# Antibody Fv design against a 2OG-Fe(II) oxygenase

The surface covered in this work lay on a 2OG-Fe(II) oxygenase from Methylophilaceae. It consisted mostly of two helical stretches, together with the loop leading into the second and the protein's N-terminus. All structures and binding changes here were computational predictions, and none was measured.

Target sequence: MTSPTLQHSISTITDNIAKQGYAVIEQFLNPQEIACLATHAKFLQNAGEMHKATTGITKVENPTLRGDFIHWIDASDASEAEIDYLNLMSELQQAINQAFFLGLFEFESHFAIYPPGAGYQKHLDQFIGKSERKISSILYLNDDWKAEDGGQLRMYLDENDTTRFIDITPQAGKMVVFLSSDFLHEVLPANRERMSITGWFRARSLNS

Starting Fv: VH: QVQLVQSGAEVKKPGASVKVSCKASGYTFGDEYMHWVRQAPGQGLEWIGKILTVVEFAHFNQKFEDRATLTVDRSTSTVYMELSSLRSEDTAVYYCAKRVKVKKVYWGQGTTVTVSS VL: DIQMTQSPSSLSASVGDRVTITCRTSGNIQNYLAWYQQKPGKAPKLLIYNNKSSKDAVPSRFSGSGSGTDYTLTISSLQPEDFATYYCQHFYSTPYTFGGGTKVEIK

In silico complex, binder last:
Amino acid sequence: MTSPTLQHSISTITDNIAKQGYAVIEQFLNPQEIACLATHAKFLQNAGEMHKATTGITKVENPTLRGDFIHWIDASDASEAEIDYLNLMSELQQAINQAFFLGLFEFESHFAIYPPGAGYQKHLDQFIGKSERKISSILYLNDDWKAEDGGQLRMYLDENDTTRFIDITPQAGKMVVFLSSDFLHEVLPANRERMSITGWFRARSLNS
Amino acid sequence: QVQLVQSGAEVKKPGASVKVSCKASGYTFGDEYMHWVRQAPGQGLEWIGKILTVVEFAHFNQKFEDRATLTVDRSTSTVYMELSSLRSEDTAVYYCAKRVKVKKVYWGQGTTVTVSS
Amino acid sequence: DIQMTQSPSSLSASVGDRVTITCRTSGNIQNYLAWYQQKPGKAPKLLIYNNKSSKDAVPSRFSGSGSGTDYTLTISSLQPEDFATYYCQHFYSTPYTFGGGTKVEIK
Repeated sequence: MTSPTLQHSISTITDNIAKQGYAVIEQFLNPQEIACLATHAKFLQNAGEMHKATTGITKVENPTLRGDFIHWIDASDASEAEIDYLNLMSELQQAINQAFFLGLFEFESHFAIYPPGAGYQKHLDQFIGKSERKISSILYLNDDWKAEDGGQLRMYLDENDTTRFIDITPQAGKMVVFLSSDFLHEVLPANRERMSITGWFRARSLNS
Repeated sequence: QVQLVQSGAEVKKPGASVKVSCKASGYTFGDEYMHWVRQAPGQGLEWIGKILTVVEFAHFNQKFEDRATLTVDRSTSTVYMELSSLRSEDTAVYYCAKRVKVKKVYWGQGTTVTVSS
Repeated sequence: DIQMTQSPSSLSASVGDRVTITCRTSGNIQNYLAWYQQKPGKAPKLLIYNNKSSKDAVPSRFSGSGSGTDYTLTISSLQPEDFATYYCQHFYSTPYTFGGGTKVEIK
């Protein structure tokens, strides 16, 4: 099976963001590239580098709200797998800026591991007046994901009608990119471990 | 404590192949890359490629892509670089190097490969 | 592929001199650049990573500067042990090419 080239995937992402505000790419990375990142996530977990995620301005842990463990990627002390991912996302950032003139200047990202049964309640990634996060991205790392495993990203397509949603399974190699302020979403519980890299492209505030 | 120990010098004829080993110790052999670099006599450094040791996924400088092979034996913590269809310009010192993060690079002692009739 | 143009290819200098070595890249490498020192018969030694960050035990007289496509290694006061060949290398995308090297010789 031949994966699309990176250039084609990036073009598809920008086209779909223009058309509908989000994109889903099934094989953004090939299985070997995914294995590099998934192995690194497990290494971080085994080394005690994954910590319970927090939410809100106070950075308080709320396991009812979100149940993942995370590791922020620090470009100043990154592994080669992390550097390769950051460089790839820098190319995506440039393409998004060229297509939409968003002024994106920074990409922040972390690994996320959800234990079996954990999820993340419905939320927006950006609230008006609070965050410079413009574009959200999620790369999934889970091989051999089956429908009965659960763990979908549920993305609501209309803020006024919660019956209008799509479910996106966290199959390895899949990349989801969406406008951070436009899509309420949640992580449904899975009956197995669920791994991803979540990131945000940021712009500076333009007002006052 | 981290050590990379390479196999000994090789003398080969044009058209032959060479396989250089790099045995790692002093750390857990896992989710990192092993790099290969060469240096011809009196010349600069040339990056050959890298391999992720856990799944044998390799990237190459396109100059070497059709002649170089990187493999791993996890049971002995050893990476191998094989270069086929040797020419006299492949005469060089070949290094393995481990790059864990941006600030940590460990080098093997080098393996001299001489290609001559 | 990102090409690395290093200059000068060689220079002669005296102990105490300020030495600058430049590395220009064919594309923006976003500070993912390393500087190495190599003495004859030895493997390269990492001096500077991420363009500006010194590895532990590297003397403070070594510094990196620049951004984008133009980078500089500076030795503020050359010492007898600094006579060596210096290489830049990027690690932004494969292949991770090296500059051609700069041989620093005693005058």

The prefixes H: and L: mark the binder's heavy and light chains, each numbered sequentially, and residues without a prefix belong to the target. Each variant was built on the baseline, meaning the best design up to that point, and compared with it. The first baseline was the starting Fv, for which the model found no reliable placement on the target.

1. The first variant combined H:phenylalanine 57 to valine, in CDR-H2, with H:arginine 99 to glycine, in CDR-H3. Neither original residue had contacts that could be trusted. Computed binding went down, and the baseline stayed. The placement remained uncertain, so the loss could not be assigned to the missing ring, the missing positive charge or the extra backbone freedom of glycine.

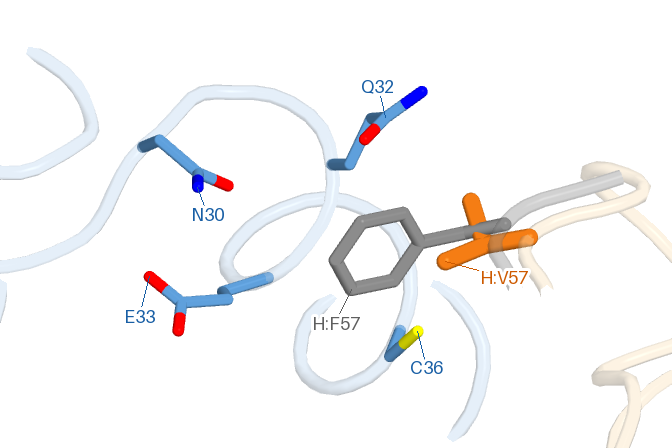
H:Phe57 to valine near target Asn30, Gln32, Glu33 and Cys36, with the old side chain in gray, the new one in orange and target residues in blue. Here and below, any dashes link polar atoms that lie close in one sampled model; the text follows the consensus of the predictions, so the two can differ.

2. In CDR-L1, L:glutamine 30 to phenylalanine replaced a polar amide that had no established partner. The swap was predicted to be harmful and was dropped. The Fv still lacked a dependable position, leaving no contacts to explain why the aromatic ring did worse.

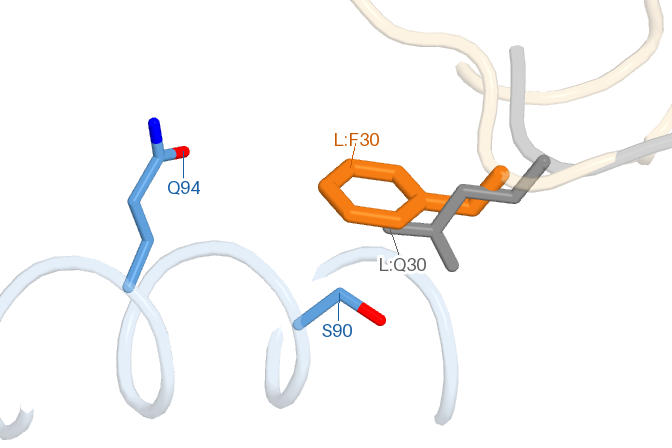
L:Gln30 to phenylalanine, with target Ser90 and Gln94.

3. L:glutamine 30 to phenylalanine was next paired with L:tyrosine 96 to arginine, in CDR-L3. The partners of both original residues were unknown. This variant was predicted to bind more weakly than the baseline and was discarded. It too had no settled placement, and because the phenylalanine had been unfavorable alone, the arginine's own effect remained unclear.

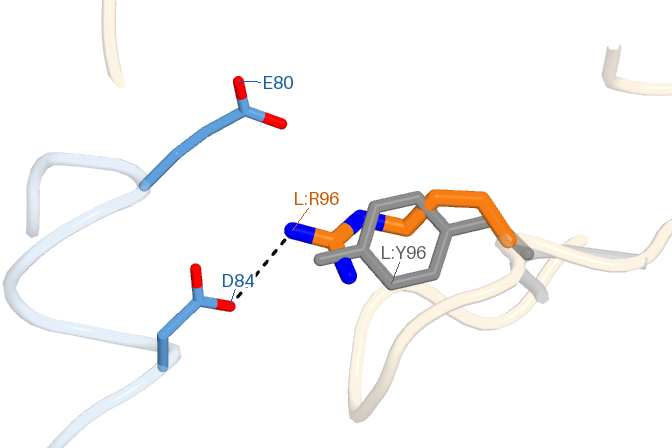
L:Tyr96 to arginine, with target Glu80 and Asp84.

4. H:valine 54 to isoleucine slightly enlarged a branched CDR-H2 side chain whose contacts were undefined. The modelled interface deteriorated, so valine stayed. With neither version placed reliably, no structural reason could be given.

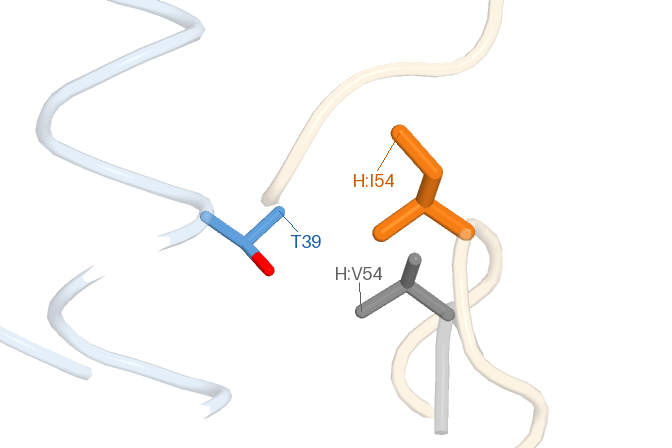
H:Val54 to isoleucine, beside target Thr39.

5. Also in CDR-H2, H:leucine 52 to phenylalanine replaced an aliphatic residue that likewise had no assignable contacts. Computed binding rose sharply, and the variant became the baseline. The Fv now took up a well-defined position, with H:Phe52 lying against Cys36 and Thr39. Those residues sat about a turn apart on one helix, and a broad, flat ring probably covered their small side chains better than leucine could.

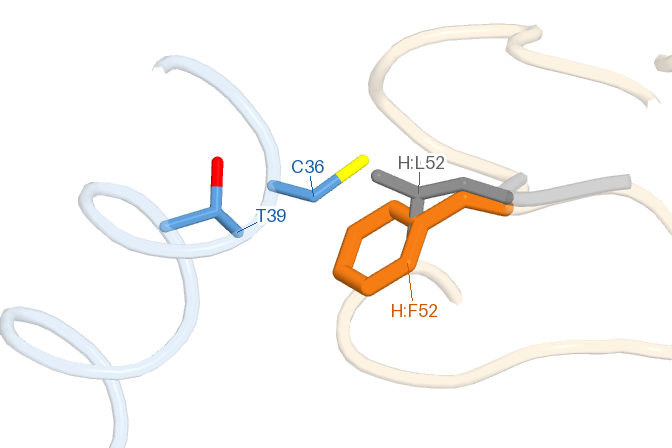
H:Leu52 to phenylalanine, with target Cys36 and Thr39.

6. L:serine 93 to glycine removed a CDR-L3 side chain from a position that only grazed Met1. The modelled interface improved, and the swap was carried forward. L:Gly93 made only light contact with Met1 and Asn87, but its surroundings rearranged. The backbone hydrogen bond to Asn87 passed from L:Tyr92 to L:Phe91, and the bond to Ser90 passed from L:Gln30 to L:Tyr92. L:Asn50 gained a hydrogen bond to the Ala75 backbone, while H:Lys103 stopped packing against Asp77. Glycine's flexibility may have let the loop settle better against the helix.

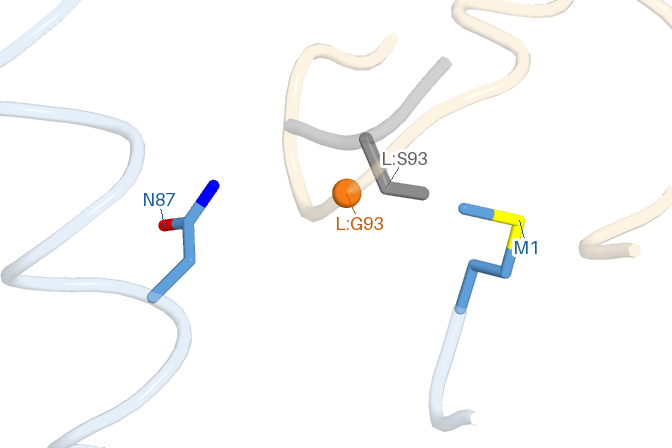
L:Ser93 to glycine, with target Met1 and Asn87.

7. This variant joined H:phenylalanine 52 to tyrosine with H:lysine 103 to asparagine, in CDR-H3. The phenylalanine had rested on Cys36 and Thr39, and the lysine had formed a salt bridge with Asp77. The pair was predicted to be helpful and entered the baseline. H:Tyr52 kept the ring's contacts, whereas H:Asn103 gave up the salt bridge and merely brushed Ser76. H:Tyr33 gained packing on Ala81, and H:Val54 on Thr39 and Phe43. H:Val102 left Ile83, and L:Tyr92 lost its bond to Ser90. Closer seating of the heavy chain may have outweighed those losses, but neither swap could be credited separately.

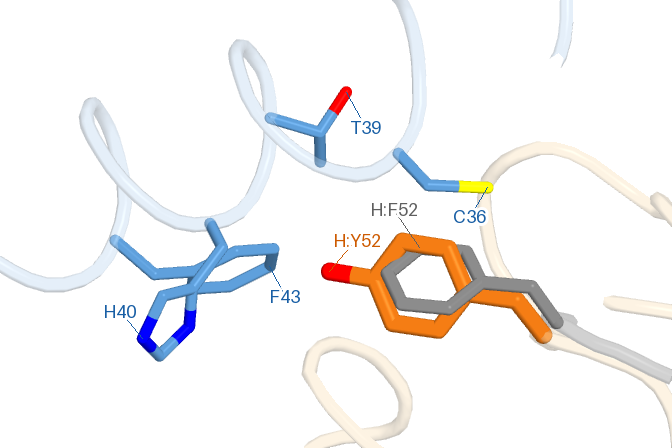
H:Phe52 to tyrosine, with target Cys36, Thr39, His40 and Phe43.

8. L:threonine 94 to isoleucine altered a CDR-L3 residue in marginal contact with Met1. Computed binding was essentially unchanged, and the baseline stayed. Isoleucine touched Met1 just as faintly, which suggested that this edge position offered little for a more hydrophobic side chain to bury.

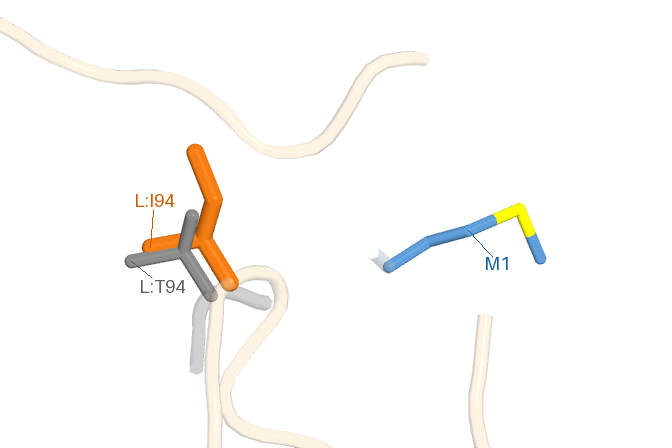
L:Thr94 to isoleucine, beside target Met1.

9. L:tyrosine 32 to phenylalanine took the hydroxyl off a CDR-L1 ring that packed against Ile83. The swap was predicted to be harmless, but brought no clear gain and was not kept. L:Phe32 held Ile83 and also reached Leu86, while H:Val102 returned to Ile83 and L:Gln30 met Gln94. The ring appeared to be the useful part of this residue, and the extra contacts added no evident benefit.

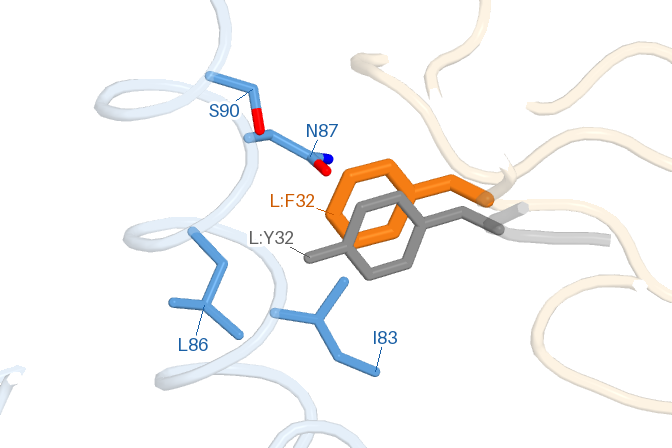
L:Tyr32 to phenylalanine, with target Ile83, Leu86, Asn87 and Ser90.

10. L:tyrosine 49 to asparagine changed a framework residue next to CDR-L2 that had only slight contact with Ser76. The modelled interface deteriorated severely, and tyrosine was retained. L:Asn49 had no consistent target partner. Across the Fv, H:Arg99 lost its salt bridge with Glu80, H:Tyr33 left Ala81 and H:Val54 left Phe43. A new hydrogen bond from H:Tyr33 to Asp84 and packing of H:Val102 on Ile83 did not compensate. Since this framework position commonly lies against CDR-H3, the tyrosine may have been supporting the heavy chain's arrangement.

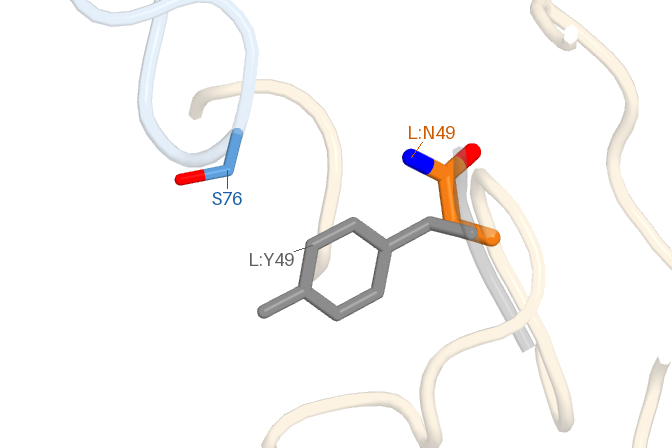
L:Tyr49 to asparagine, near target Ser76.

11. In CDR-H3, H:lysine 101 to asparagine replaced a residue that lay against Asp77 and Ala78 and formed a salt bridge with Asp77. Computed binding held about level, so the baseline was unchanged. H:Asn101 kept only the packing on Asp77. H:Asn103 gained a hydrogen bond to the Ser76 backbone, and H:Val102 packed on Ile83. Either these contacts offset the loss, or the salt bridge to this target loop had contributed little.

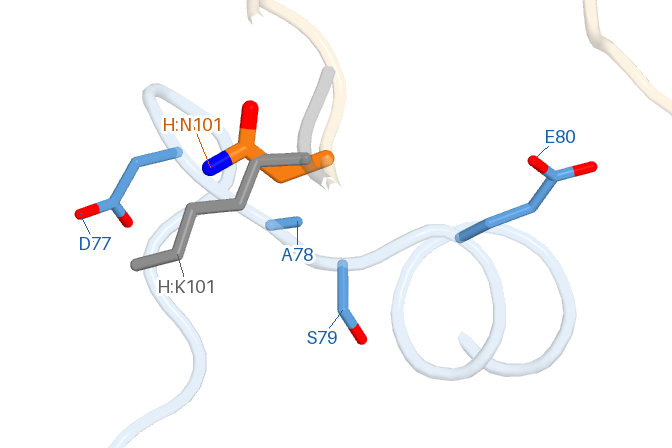
H:Lys101 to asparagine, with target Asp77, Ala78, Ser79 and Glu80.

12. H:tyrosine 33 to glutamate, in CDR-H1, was combined with H:tyrosine 52 to phenylalanine. H:Tyr33 had covered Glu80 and Ala81, and H:Tyr52 had covered Cys36 and Thr39. The variant was predicted to bind far more weakly and was rejected. The model could no longer place the Fv reliably. Phenylalanine at H:52 had supported a defined complex earlier, making glutamate the likelier cause, although it was not tested alone. It removed a ring and would have brought negative charge close to Glu80 and Asp84.

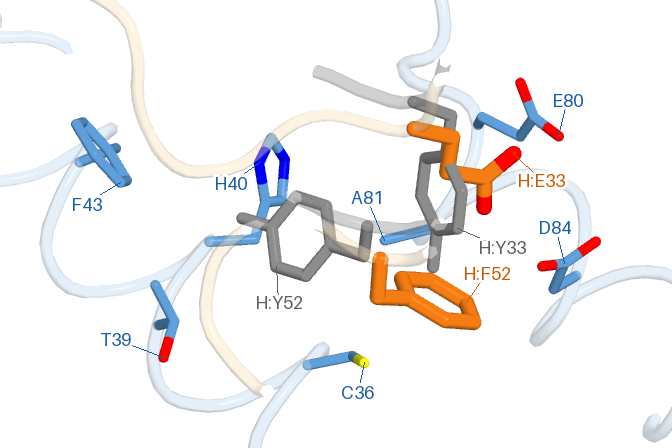
H:Tyr33 to glutamate and H:Tyr52 to phenylalanine, laid onto the earlier design's pose, with target Cys36, Thr39, His40, Phe43, Glu80, Ala81 and Asp84.

13. H:lysine 50 to histidine changed a CDR-H2 residue that formed salt bridges with both Glu80 and Asp84. Computed binding went down, and lysine stayed. H:His50 managed only a hydrogen bond to Glu80. L:Tyr92 also lost its packing on Ser90 and its hydrogen bond to Gln94, though L:Tyr32 gained contact with Asn87. Histidine, shorter and mostly uncharged at neutral pH, was probably unable to span the two carboxylates as lysine had.

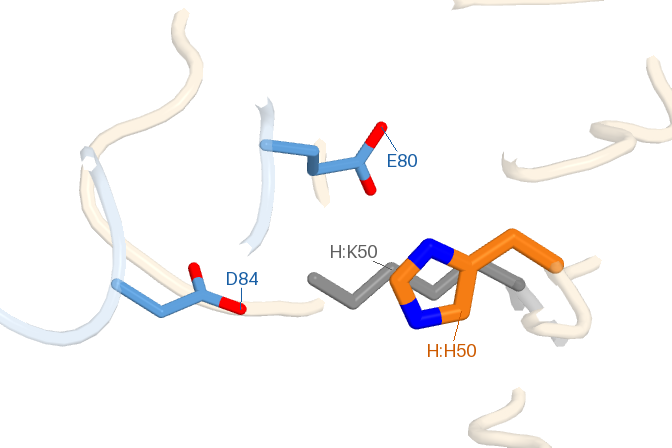
H:Lys50 to histidine, with target Glu80 and Asp84.

14. H:phenylalanine 57 to tyrosine added a hydroxyl to a CDR-H2 ring resting on Gln32, Glu33 and Cys36. The modelled interface was neither clearly better nor worse, and the swap was not adopted. H:Tyr57 packed on the same residues, and its hydroxyl apparently found no useful partner.

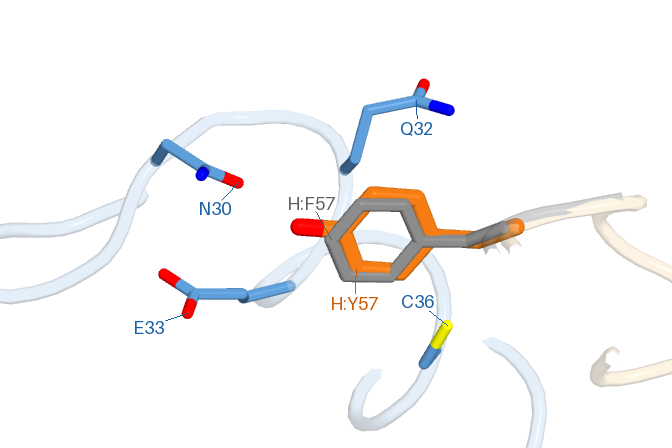
H:Phe57 to tyrosine, with target Asn30, Gln32, Glu33 and Cys36.

The best design overall was variant 7, which differed from the start by H:Tyr52, H:Asn103 and L:Gly93. It was predicted to bind far more tightly than the starting Fv, with a confidently modelled interface.

Final Fv: VH: QVQLVQSGAEVKKPGASVKVSCKASGYTFGDEYMHWVRQAPGQGLEWIGKIYTVVEFAHFNQKFEDRATLTVDRSTSTVYMELSSLRSEDTAVYYCAKRVKVNKVYWGQGTTVTVSS VL: DIQMTQSPSSLSASVGDRVTITCRTSGNIQNYLAWYQQKPGKAPKLLIYNNKSSKDAVPSRFSGSGSGTDYTLTISSLQPEDFATYYCQHFYGTPYTFGGGTKVEIK

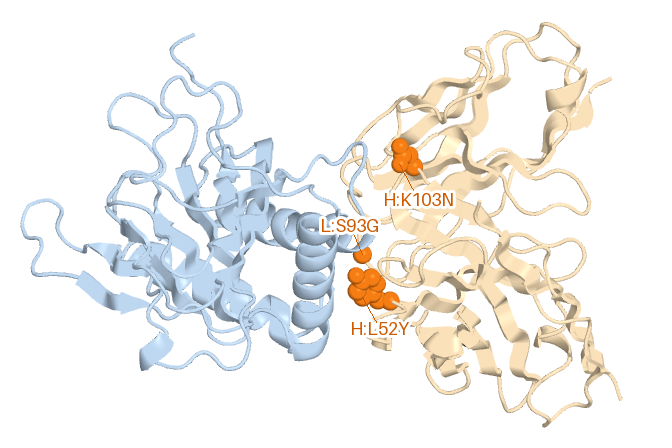
The whole final complex, with the target in pale blue, the binder in pale orange and the side chains that differ from the start as orange spheres.

On the first helix, the predictions favored an aromatic ring at H:52 over Cys36 and Thr39. It was flanked by H:Val54, H:Val55 and either phenylalanine or tyrosine at H:57, while H:Asp31 hydrogen-bonded to His40.

At the acidic Glu80 and Asp84, they favored positive charge and hydrogen-bond donors. H:Lys50 bridged both residues, H:Arg99 and H:His35 engaged Glu80, and L:Tyr96 bonded to Asp84, with the ring of H:Tyr33 alongside. Farther along that helix, L:Tyr32 and L:Phe91 covered Ile83, and L:Tyr92 reached from Asn87 to Gln94, next to the favored glycine at L:93. The salt bridges to Asp77 looked more dispensable, and added hydrophobicity at L:94 brought no predicted gain.

The predictions argued against replacing H:Lys50 with histidine and, less directly, against placing an acidic residue near Glu80 and Asp84. They also strongly favored keeping the framework residue L:Tyr49, despite how little of the target it touched.